# Recognition of the methyltransferase RlmH by a helical minibinder

The starting design was a 92-residue minibinder that lay with its second and third helices against bacterial ribosomal RNA large subunit methyltransferase H (RlmH). None of these binders was made or assayed; all structures and outcomes are computed.

Target sequence: MRIEIAAVGRLKKGPESQLVSDYLERFAKTGRGLGLPAVHVSEVEGRRGGGMLAEADLLSRVIPEGAALVMMDERGDQPTSPEFARKLAHWRDSARDVCFVIGGADGLAPDLRARADWQISLGRMVWPHMLVRVMLAEQLYRAATILAGSPYHRA

Starting design: SKIKDALIAEISSLLDQSLPVAKDVDIAGGDGEPEERYQNFKDFVDHMKKIAKGMDESDLKITVALFQIMLSLFKKQLAEILAENAEKALNQ

Backbone model:
Amino acid sequence: MRIEIAAVGRLKKGPESQLVSDYLERFAKTGRGLGLPAVHVSEVEGRRGGGMLAEADLLSRVIPEGAALVMMDERGDQPTSPEFARKLAHWRDSARDVCFVIGGADGLAPDLRARADWQISLGRMVWPHMLVRVMLAEQLYRAATILAGSPYHRA
Amino acid sequence: SKIKDALIAEISSLLDQSLPVAKDVDIAGGDGEPEERYQNFKDFVDHMKKIAKGMDESDLKITVALFQIMLSLFKKQLAEILAENAEKALNQ
Repeated sequence: MRIEIAAVGRLKKGPESQLVSDYLERFAKTGRGLGLPAVHVSEVEGRRGGGMLAEADLLSRVIPEGAALVMMDERGDQPTSPEFARKLAHWRDSARDVCFVIGGADGLAPDLRARADWQISLGRMVWPHMLVRVMLAEQLYRAATILAGSPYHRA
Repeated sequence: SKIKDALIAEISSLLDQSLPVAKDVDIAGGDGEPEERYQNFKDFVDHMKKIAKGMDESDLKITVALFQIMLSLFKKQLAEILAENAEKALNQ
């Protein structure tokens, strides 16, 4: 299986990008014994004024064919960390690729959202957009620790 | 350990400081159901306080860094919204 994050926008070198790298490195180390690969991140950035449609075109080019599409959407489902971990394990056991999709500041184009296998939220509140990618990386690490039986998460 | 206890206390402090800022972001932003969004964030805060108690020192340190950034970004977001609202009021 492959695990991808396809995100609109480049994180500048700094604390946010360092946290994403740190959590994804922790995920890779914990996941090595669990049949979970390292996460690959693809960043896309559209031309000014292109909007959601241009972003959707760029995202579609980096999404692996046949991957389970998980859209980050504030109005999506709010799974518990054990529920998220079980979904990840299911895709691993099915040898299915997974792509987590993070839109720009204005969200994901409707036609792209409609292709989602799952739409999830990190919470029904206004998250600063730059935090979404960091929180997803943390949630992935947490899911791996649940699958490993590590004390990081106690459901 | 004293180090782990200090890190757990810092996480709790950062989360508690984030509560009023997140509430003010919802009120100032005027989007939908402020009480429900605030309650959802409060539930998140309560949950994170519980799971921090089970973390090792390495996980606690990265979690402190996460919530330091979260608090900073919420404060920045609030300041931007308040500045925009003040500009609109002056132009009326």

From binder helix 2, Arg37, Phe41 and Phe44 covered the target loop bearing Arg124, Met125 and Trp127. Helix 3 laid Ile62, Leu66, Ile69, Met70, Leu73 and Phe74 across a largely nonpolar target surface that included Leu19, Tyr23, Pro128 and Leu131. Near the start of that helix, Ser58 and Asp59 made polar contacts with target Arg26.

## 1. Leu66Ile

Binder Leu66, in helix 3, rested on target Leu19 and Met135. With isoleucine there, the variant ranked far lower than the start, and no reliable binding mode emerged. Because the two residues are isomers, shape was the likely cause: isoleucine branches next to the backbone, which restricts its fit in a helix.

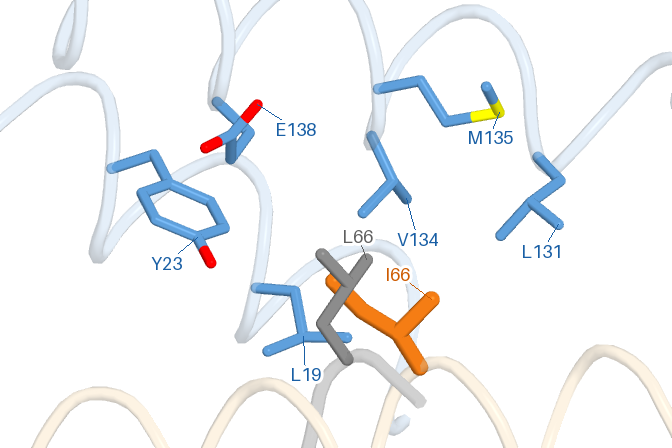
Leu66Ile, with the old side chain in gray, the new in orange, and target residues including Leu19, Tyr23 and Met135 in blue. Each close-up shows one of several predicted models, with close polar atoms joined by dashes; the text goes by what most predictions agree on, which may be fewer bonds.

## 2. Asp59Glu

Asp59 of binder helix 3 formed a salt bridge with target Arg26, hydrogen-bonded to Tyr141 and lay against Tyr141 and Tyr152. Glutamate was predicted to be strongly deleterious, and the complex could not be modelled with confidence. The charge was preserved, so the extra methylene probably carried the carboxylate out of register with its partners.

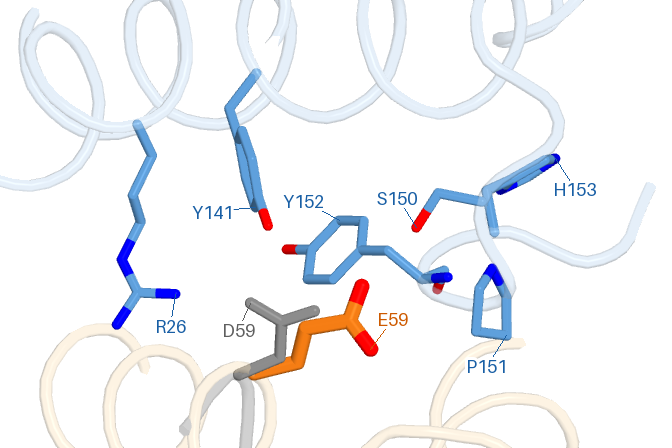
Asp59Glu, superimposed on the earlier pose beside target Arg26, Tyr141 and Tyr152.

## 3. Asp59Leu

Leucine next replaced the aspartate that linked target Arg26 and Tyr141. This variant ranked far lower, with no well-defined placement. Leucine resembles aspartate in outline, but its side chain forms neither salt bridges nor hydrogen bonds, suggesting that filling the space was insufficient.

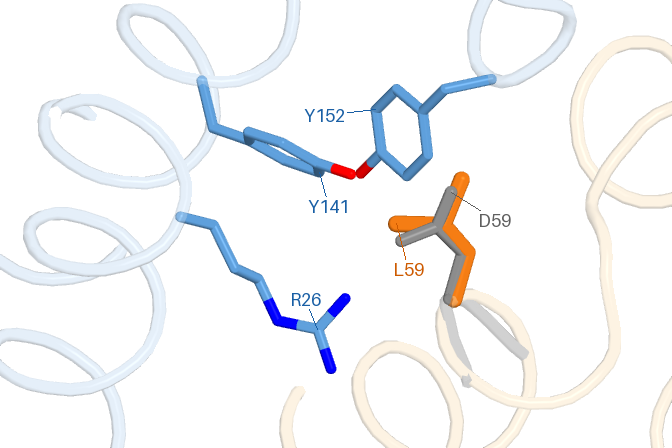
Asp59Leu, overlaid on the earlier pose with target Arg26, Tyr141 and Tyr152.

## 4. Asp59Asn

Asparagine converted the carboxylate facing target Arg26 and Tyr141 into a neutral amide of similar size. The variant was predicted to bind much more weakly, and its position on the target was uncertain. Taken together, the substitutions at binder position 59 implied a need for both negative charge and short reach.

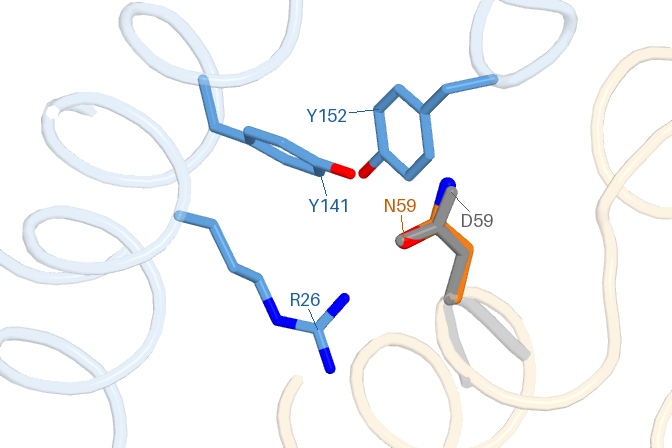
Asp59Asn, placed on the earlier pose near target Arg26, Tyr141 and Tyr152.

## 5. Ala22Tyr + Ser58Val + Leu66Ala + Gln77Ser

Binder Ala22, in helix 1, had no persistent target contact. In helix 3, Ser58 hydrogen-bonded to target Arg26, Leu66 met target Leu19 and Met135, and Gln77 grazed target Val126 and Pro128. The combination ranked far lower and gave no dependable complex. Loss of the serine hydroxyl or of the leucine's bulk could have been responsible, but neither was isolated.

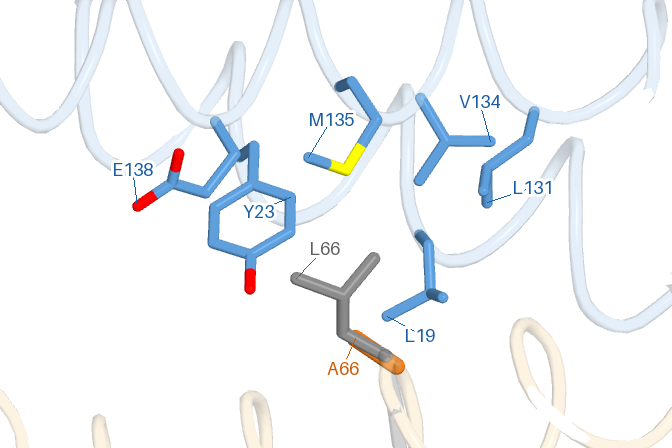
Leu66Ala, shown on the earlier pose among target Leu19, Tyr23 and Met135.

## 6. Ala65Tyr

Ala65, in binder helix 3, only brushed target Leu19. Tyrosine here was predicted to be highly deleterious, and the starting sequence remained the working design. No convincing binding mode was found, perhaps because the ring had too little room between the facing helices.

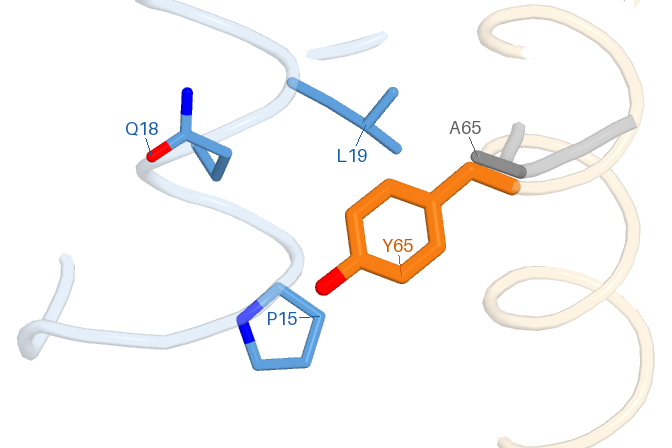
Ala65Tyr beside target Pro15, Gln18 and Leu19.

## 7. Ile69Val

Binder Ile69, in helix 3, sat against target Pro15, Glu16 and Leu19, and valine shortened it by one carbon. The variant ranked far higher and became the working design.

Valine kept the same partners. Nearby, binder Leu73 reached target Met130, and binder Leu66 exchanged target Leu19 for Tyr23. The smaller side chain may have let the helix settle more comfortably, although these modest shifts did not fully explain so large a gain.

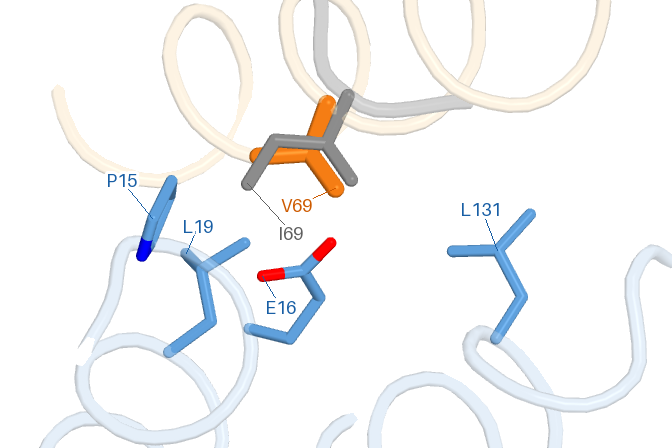
Ile69Val with target Pro15, Glu16, Leu19 and Leu131.

## 8. Phe41Val + Ile62Val + Leu66Tyr + Leu73Val

In binder helix 2, Phe41 covered target Met125 and Trp127. In helix 3, Ile62 touched target Asp22, Tyr23 and Arg26; Leu66 touched target Tyr23 and Met135; and Leu73 touched target Pro128, Met130 and Leu131. Together the substitutions were predicted to weaken binding and were not kept.

Tyr66 spread over target Leu19, Tyr23, Val134, Met135 and Glu138, and Val62 retained its neighbours. However, Val41 lost target Trp127 and Val73 lost target Met130. Thinner packing at these sites plausibly outweighed anything the tyrosine added.

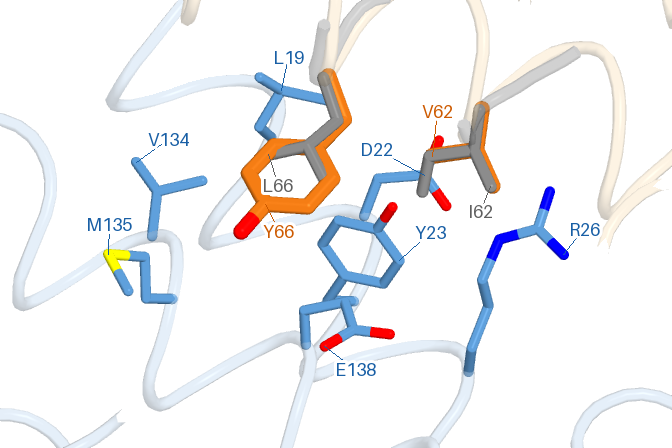
Leu66Tyr and Ile62Val against target Leu19, Asp22, Tyr23, Arg26 and Met135.

## 9. Ile62Leu

Binder Ile62, lying along target Asp22, Tyr23 and Arg26, was exchanged for its isomer. The change was predicted to be neutral, and isoleucine stayed. Leucine held those contacts and added target Leu19, while binder Leu66 lost target Tyr23. This site apparently accepted either branching pattern at the same size.

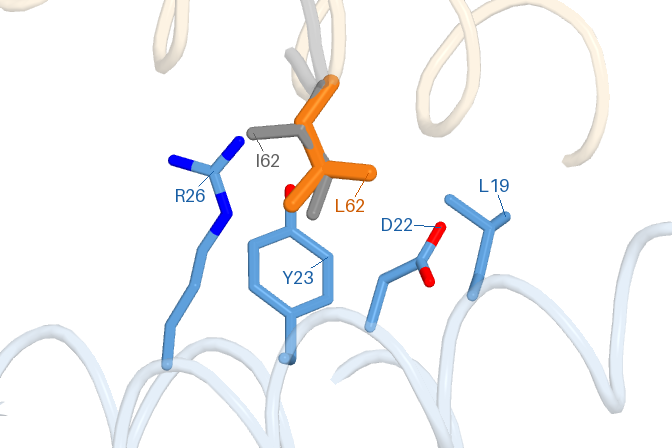
Ile62Leu alongside target Leu19, Asp22, Tyr23 and Arg26.

## 10. Ile62Tyr

Tyrosine was placed at the same binder position, opposite target Asp22, Tyr23 and Arg26. It ranked far below the working design, and the binder could not be placed reliably. Given the tolerance for leucine, the long, rigid ring probably exceeded the available space.

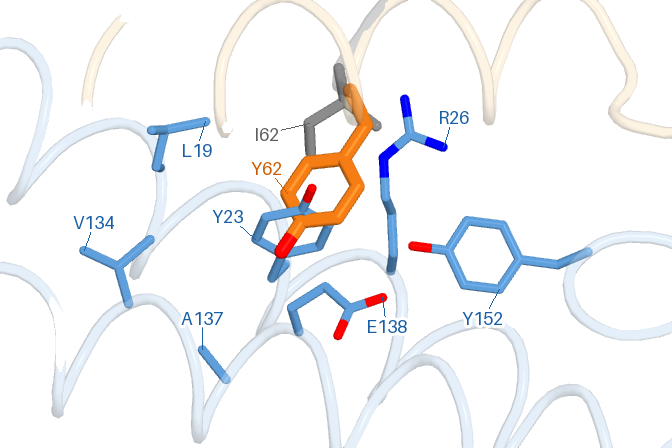
Ile62Tyr, superimposed on the earlier pose near target Leu19, Tyr23, Arg26 and Glu138.

## 11. Val25Tyr

Val25, in binder helix 1, made only glancing contact with target Val126. Tyrosine left the ranking essentially unchanged and was not adopted. Its ring lay on target Val126, Trp127 and Pro128, while binder Met48 and Phe74 gained target Arg142 and Met125, respectively. The contacts did not explain why this broader footprint brought no benefit.

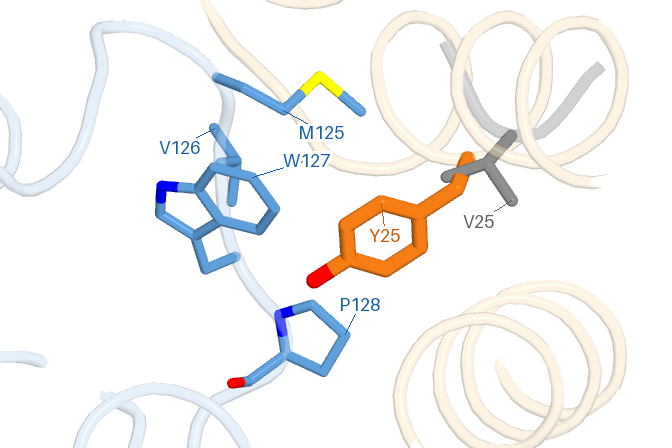
Val25Tyr at the target loop from Met125 to Pro128.

## 12. Phe74Val

Binder Phe74, in helix 3, pressed against target Trp127 and Pro128. The valine variant was predicted to bind more weakly. Val74 scarcely reached Pro128, and binder Arg37, Phe41 and Phe44 lost target Met125, Trp127 and Met135, respectively. A new salt bridge from binder Glu36 to target Arg124 did not compensate. The phenyl ring seemed both to cover the loop and to support the packing of helix 2.

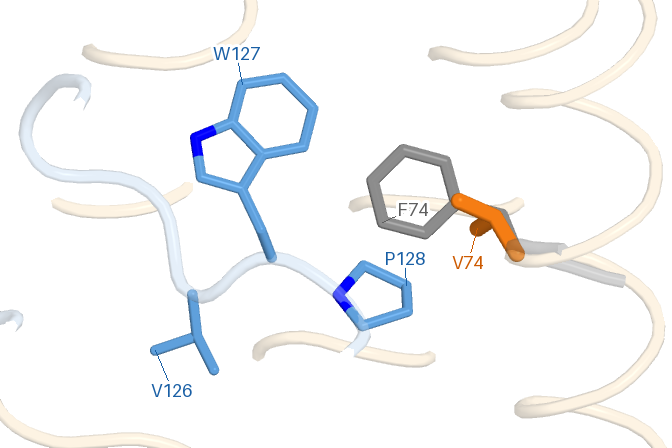
Phe74Val next to target Val126, Trp127 and Pro128.

## 13. Asp26Leu

Binder Asp26, in helix 1, lay at the edge of contact with target Val126. Leucine ranked higher and joined Val69 in the working design.

The new side chain nestled against target Met125 and Val126. Binder Asp31 also gained Val126, and binder Phe74 gained Met125. A carboxylate is costly to shield from water beside nonpolar groups, so a hydrocarbon probably suited this part of the loop better.

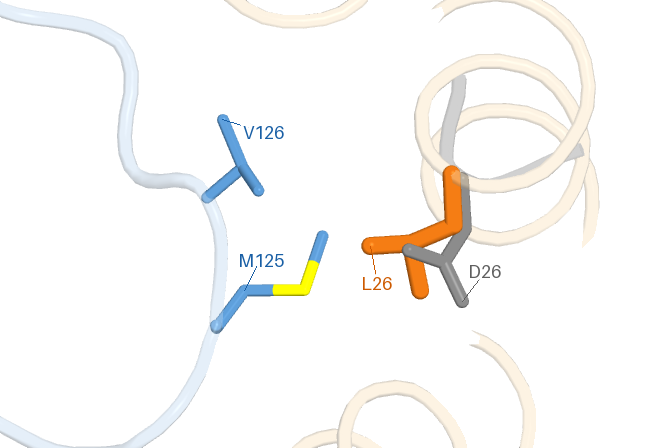
Asp26Leu facing target Met125 and Val126.

## 14. Ile51Tyr

Ile51, in binder helix 2, lightly touched target Arg142 and the C-terminal residues Tyr152, His153 and Ala155. Tyrosine was predicted to be neutral and was not retained. It engaged target His153, Arg154 and Ala155. Elsewhere, binder Leu66 and Met70 gained contacts while Asp31 and Leu73 lost some, so the effects may have cancelled.

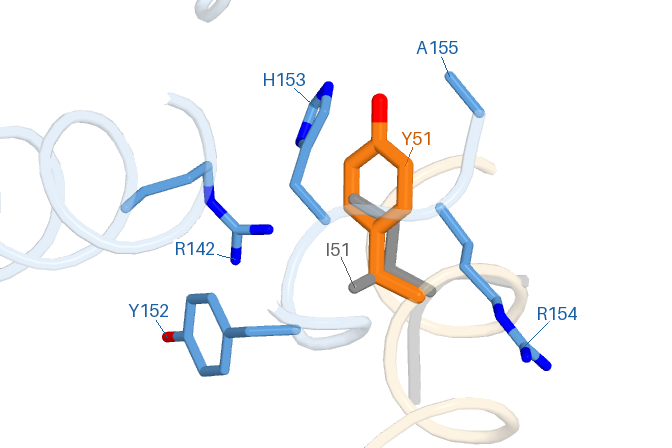
Ile51Tyr near target Arg142 and Tyr152 through Ala155.

## 15. Ile62Glu + Thr63Ile + Leu73Ile + Gln77Lys

All four sites lay in binder helix 3. Ile62 contacted target Leu19, Asp22, Tyr23 and Arg26, and Thr63 skimmed target Tyr23 and Tyr152. Leu73 covered target Pro128, Met130 and Leu131, with Gln77 also on Pro128. The variant ranked far lower and yielded no trustworthy complex. Partly burying a glutamate near target Asp22 was one plausible cause, but the other substitutions could also have contributed.

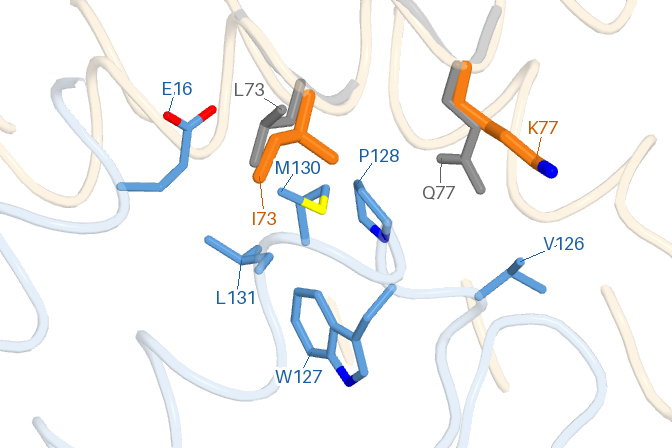
Leu73Ile and Gln77Lys, overlaid on the earlier pose with target Pro128, Met130 and Leu131.

## 16. Leu66Tyr

In the working design, binder Leu66 now made only marginal contact with target Leu19, Tyr23, Val134 and Glu138. Tyrosine, this time introduced alone, ranked about level, so leucine stayed. The ring lay against target Val134, Met135 and Glu138. This suggested that the valines had caused the decline in variant 8, and that position 66 tolerated bulk better than branching near the backbone, although the backgrounds differed.

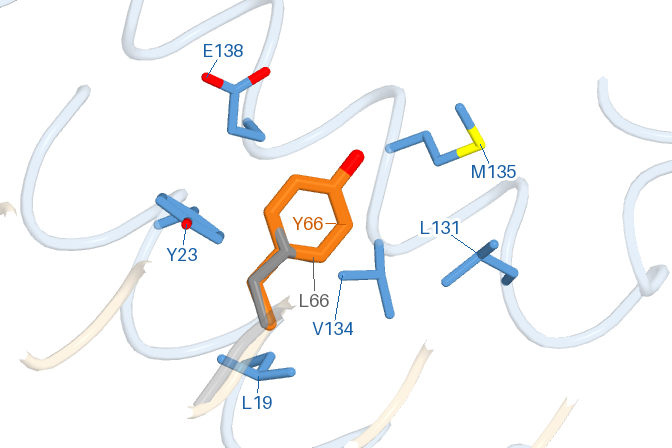
Leu66Tyr among target Tyr23, Val134, Met135 and Glu138.

## 17. Asp31Ala + Asn40Ser + Lys50Tyr + Ile51Leu

Asp31, in a binder loop, rested on target Val126. In helix 2, Asn40 hydrogen-bonded to the backbone of target Arg124, while Lys50 and Ile51 loosely approached the target's C-terminal tail. The set was predicted to be beneficial, and all four substitutions entered the working design.

Tyr50 lay on target Arg154 and Ala155 and formed backbone-mediated hydrogen bonds with both, and Leu51 met target His153 and Arg154. Ser40 touched target Arg124 without the former hydrogen bond, and Ala31 largely withdrew from target Val126. Closer engagement of the tail was a likely source of the gain, though no single substitution could be credited.

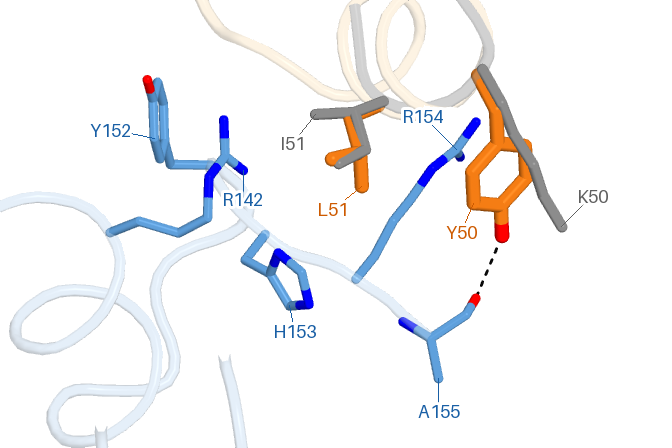
Ile51Leu and Lys50Tyr beside target His153, Arg154 and Ala155.

## 18. Arg37Trp + Tyr50Trp + Leu51Val + Met70Phe

Binder Arg37 formed a salt bridge with target Glu74, touched Val126 and hydrogen-bonded to the backbone of Arg124, despite lying near that residue's positive charge. Binder Tyr50 and Leu51 held the target's tail, and Met70, in helix 3, met target Leu131. Much weaker binding was predicted for this variant, and it was set aside.

Trp37 lay on target Arg124 and Met125 without the arginine's polar bonds, and Val51 barely reached the tail. Binder Val25 and Leu26 also lost target Met125 and Val126, respectively. Trp50 kept the tail hydrogen bonds and Phe70 added target Trp127, so positions 37 and 51 were the likelier, though unproven, sources of the loss.

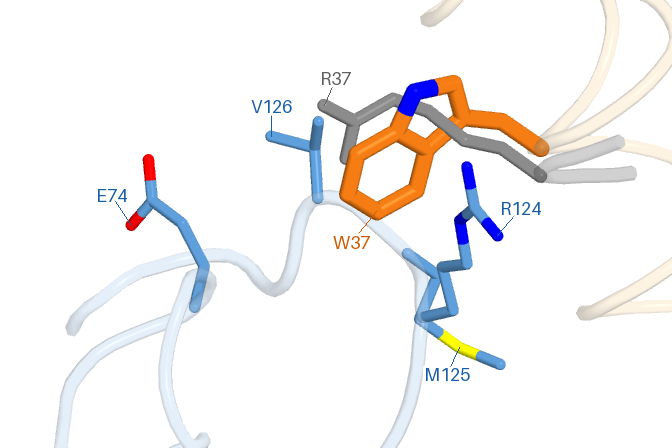
Arg37Trp with target Glu74, Arg124, Met125 and Val126.

## The resulting design and the target's preferences

The best design was variant 17, carrying Asp26Leu + Asp31Ala + Asn40Ser + Lys50Tyr + Ile51Leu + Ile69Val. It ranked far higher than the start, and its interface was predicted with confidence.

Final sequence: SKIKDALIAEISSLLDQSLPVAKDVLIAGGAGEPEERYQSFKDFVDHMKYLAKGMDESDLKITVALFQVMLSLFKKQLAEILAENAEKALNQ

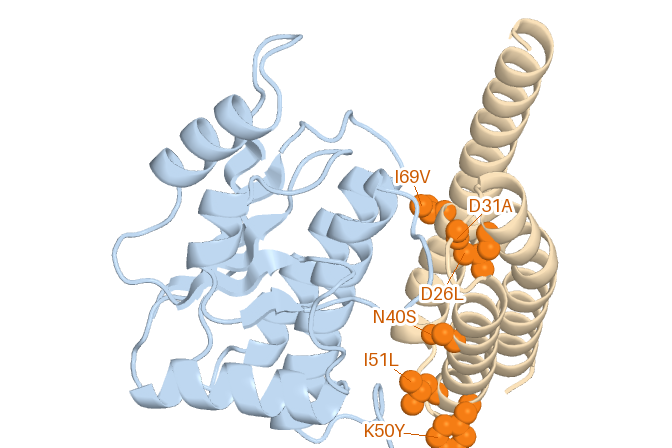
The whole final complex, with the target pale blue, the binder pale orange and the side chains that differ from the start as orange spheres.

The predictions favored a binder with aspartate at position 59, facing target Arg26 and Tyr141; longer, neutral and nonpolar replacements all ranked far lower. Along helix 3 they favored closely sized nonpolar residues: isoleucine or leucine at 62, alanine over tyrosine at 65, leucine or tyrosine over isoleucine at 66, and valine at 69.

Against the target loop from Arg124 to Pro128, they favored leucine at binder position 26 and phenylalanine at 74. Evidence from combined substitutions, and therefore less certain, supported keeping binder Arg37, Phe41 and Leu73 and presenting Tyr50 and Leu51 to the target's tail.

The changes to avoid, on these predictions, were disturbing the aspartate anchor, forcing large rings against the target helix around Leu19, and trimming the aromatic cover over target Trp127. Added contact alone was not enough, as the tyrosines at binder positions 25, 51 and 66 showed.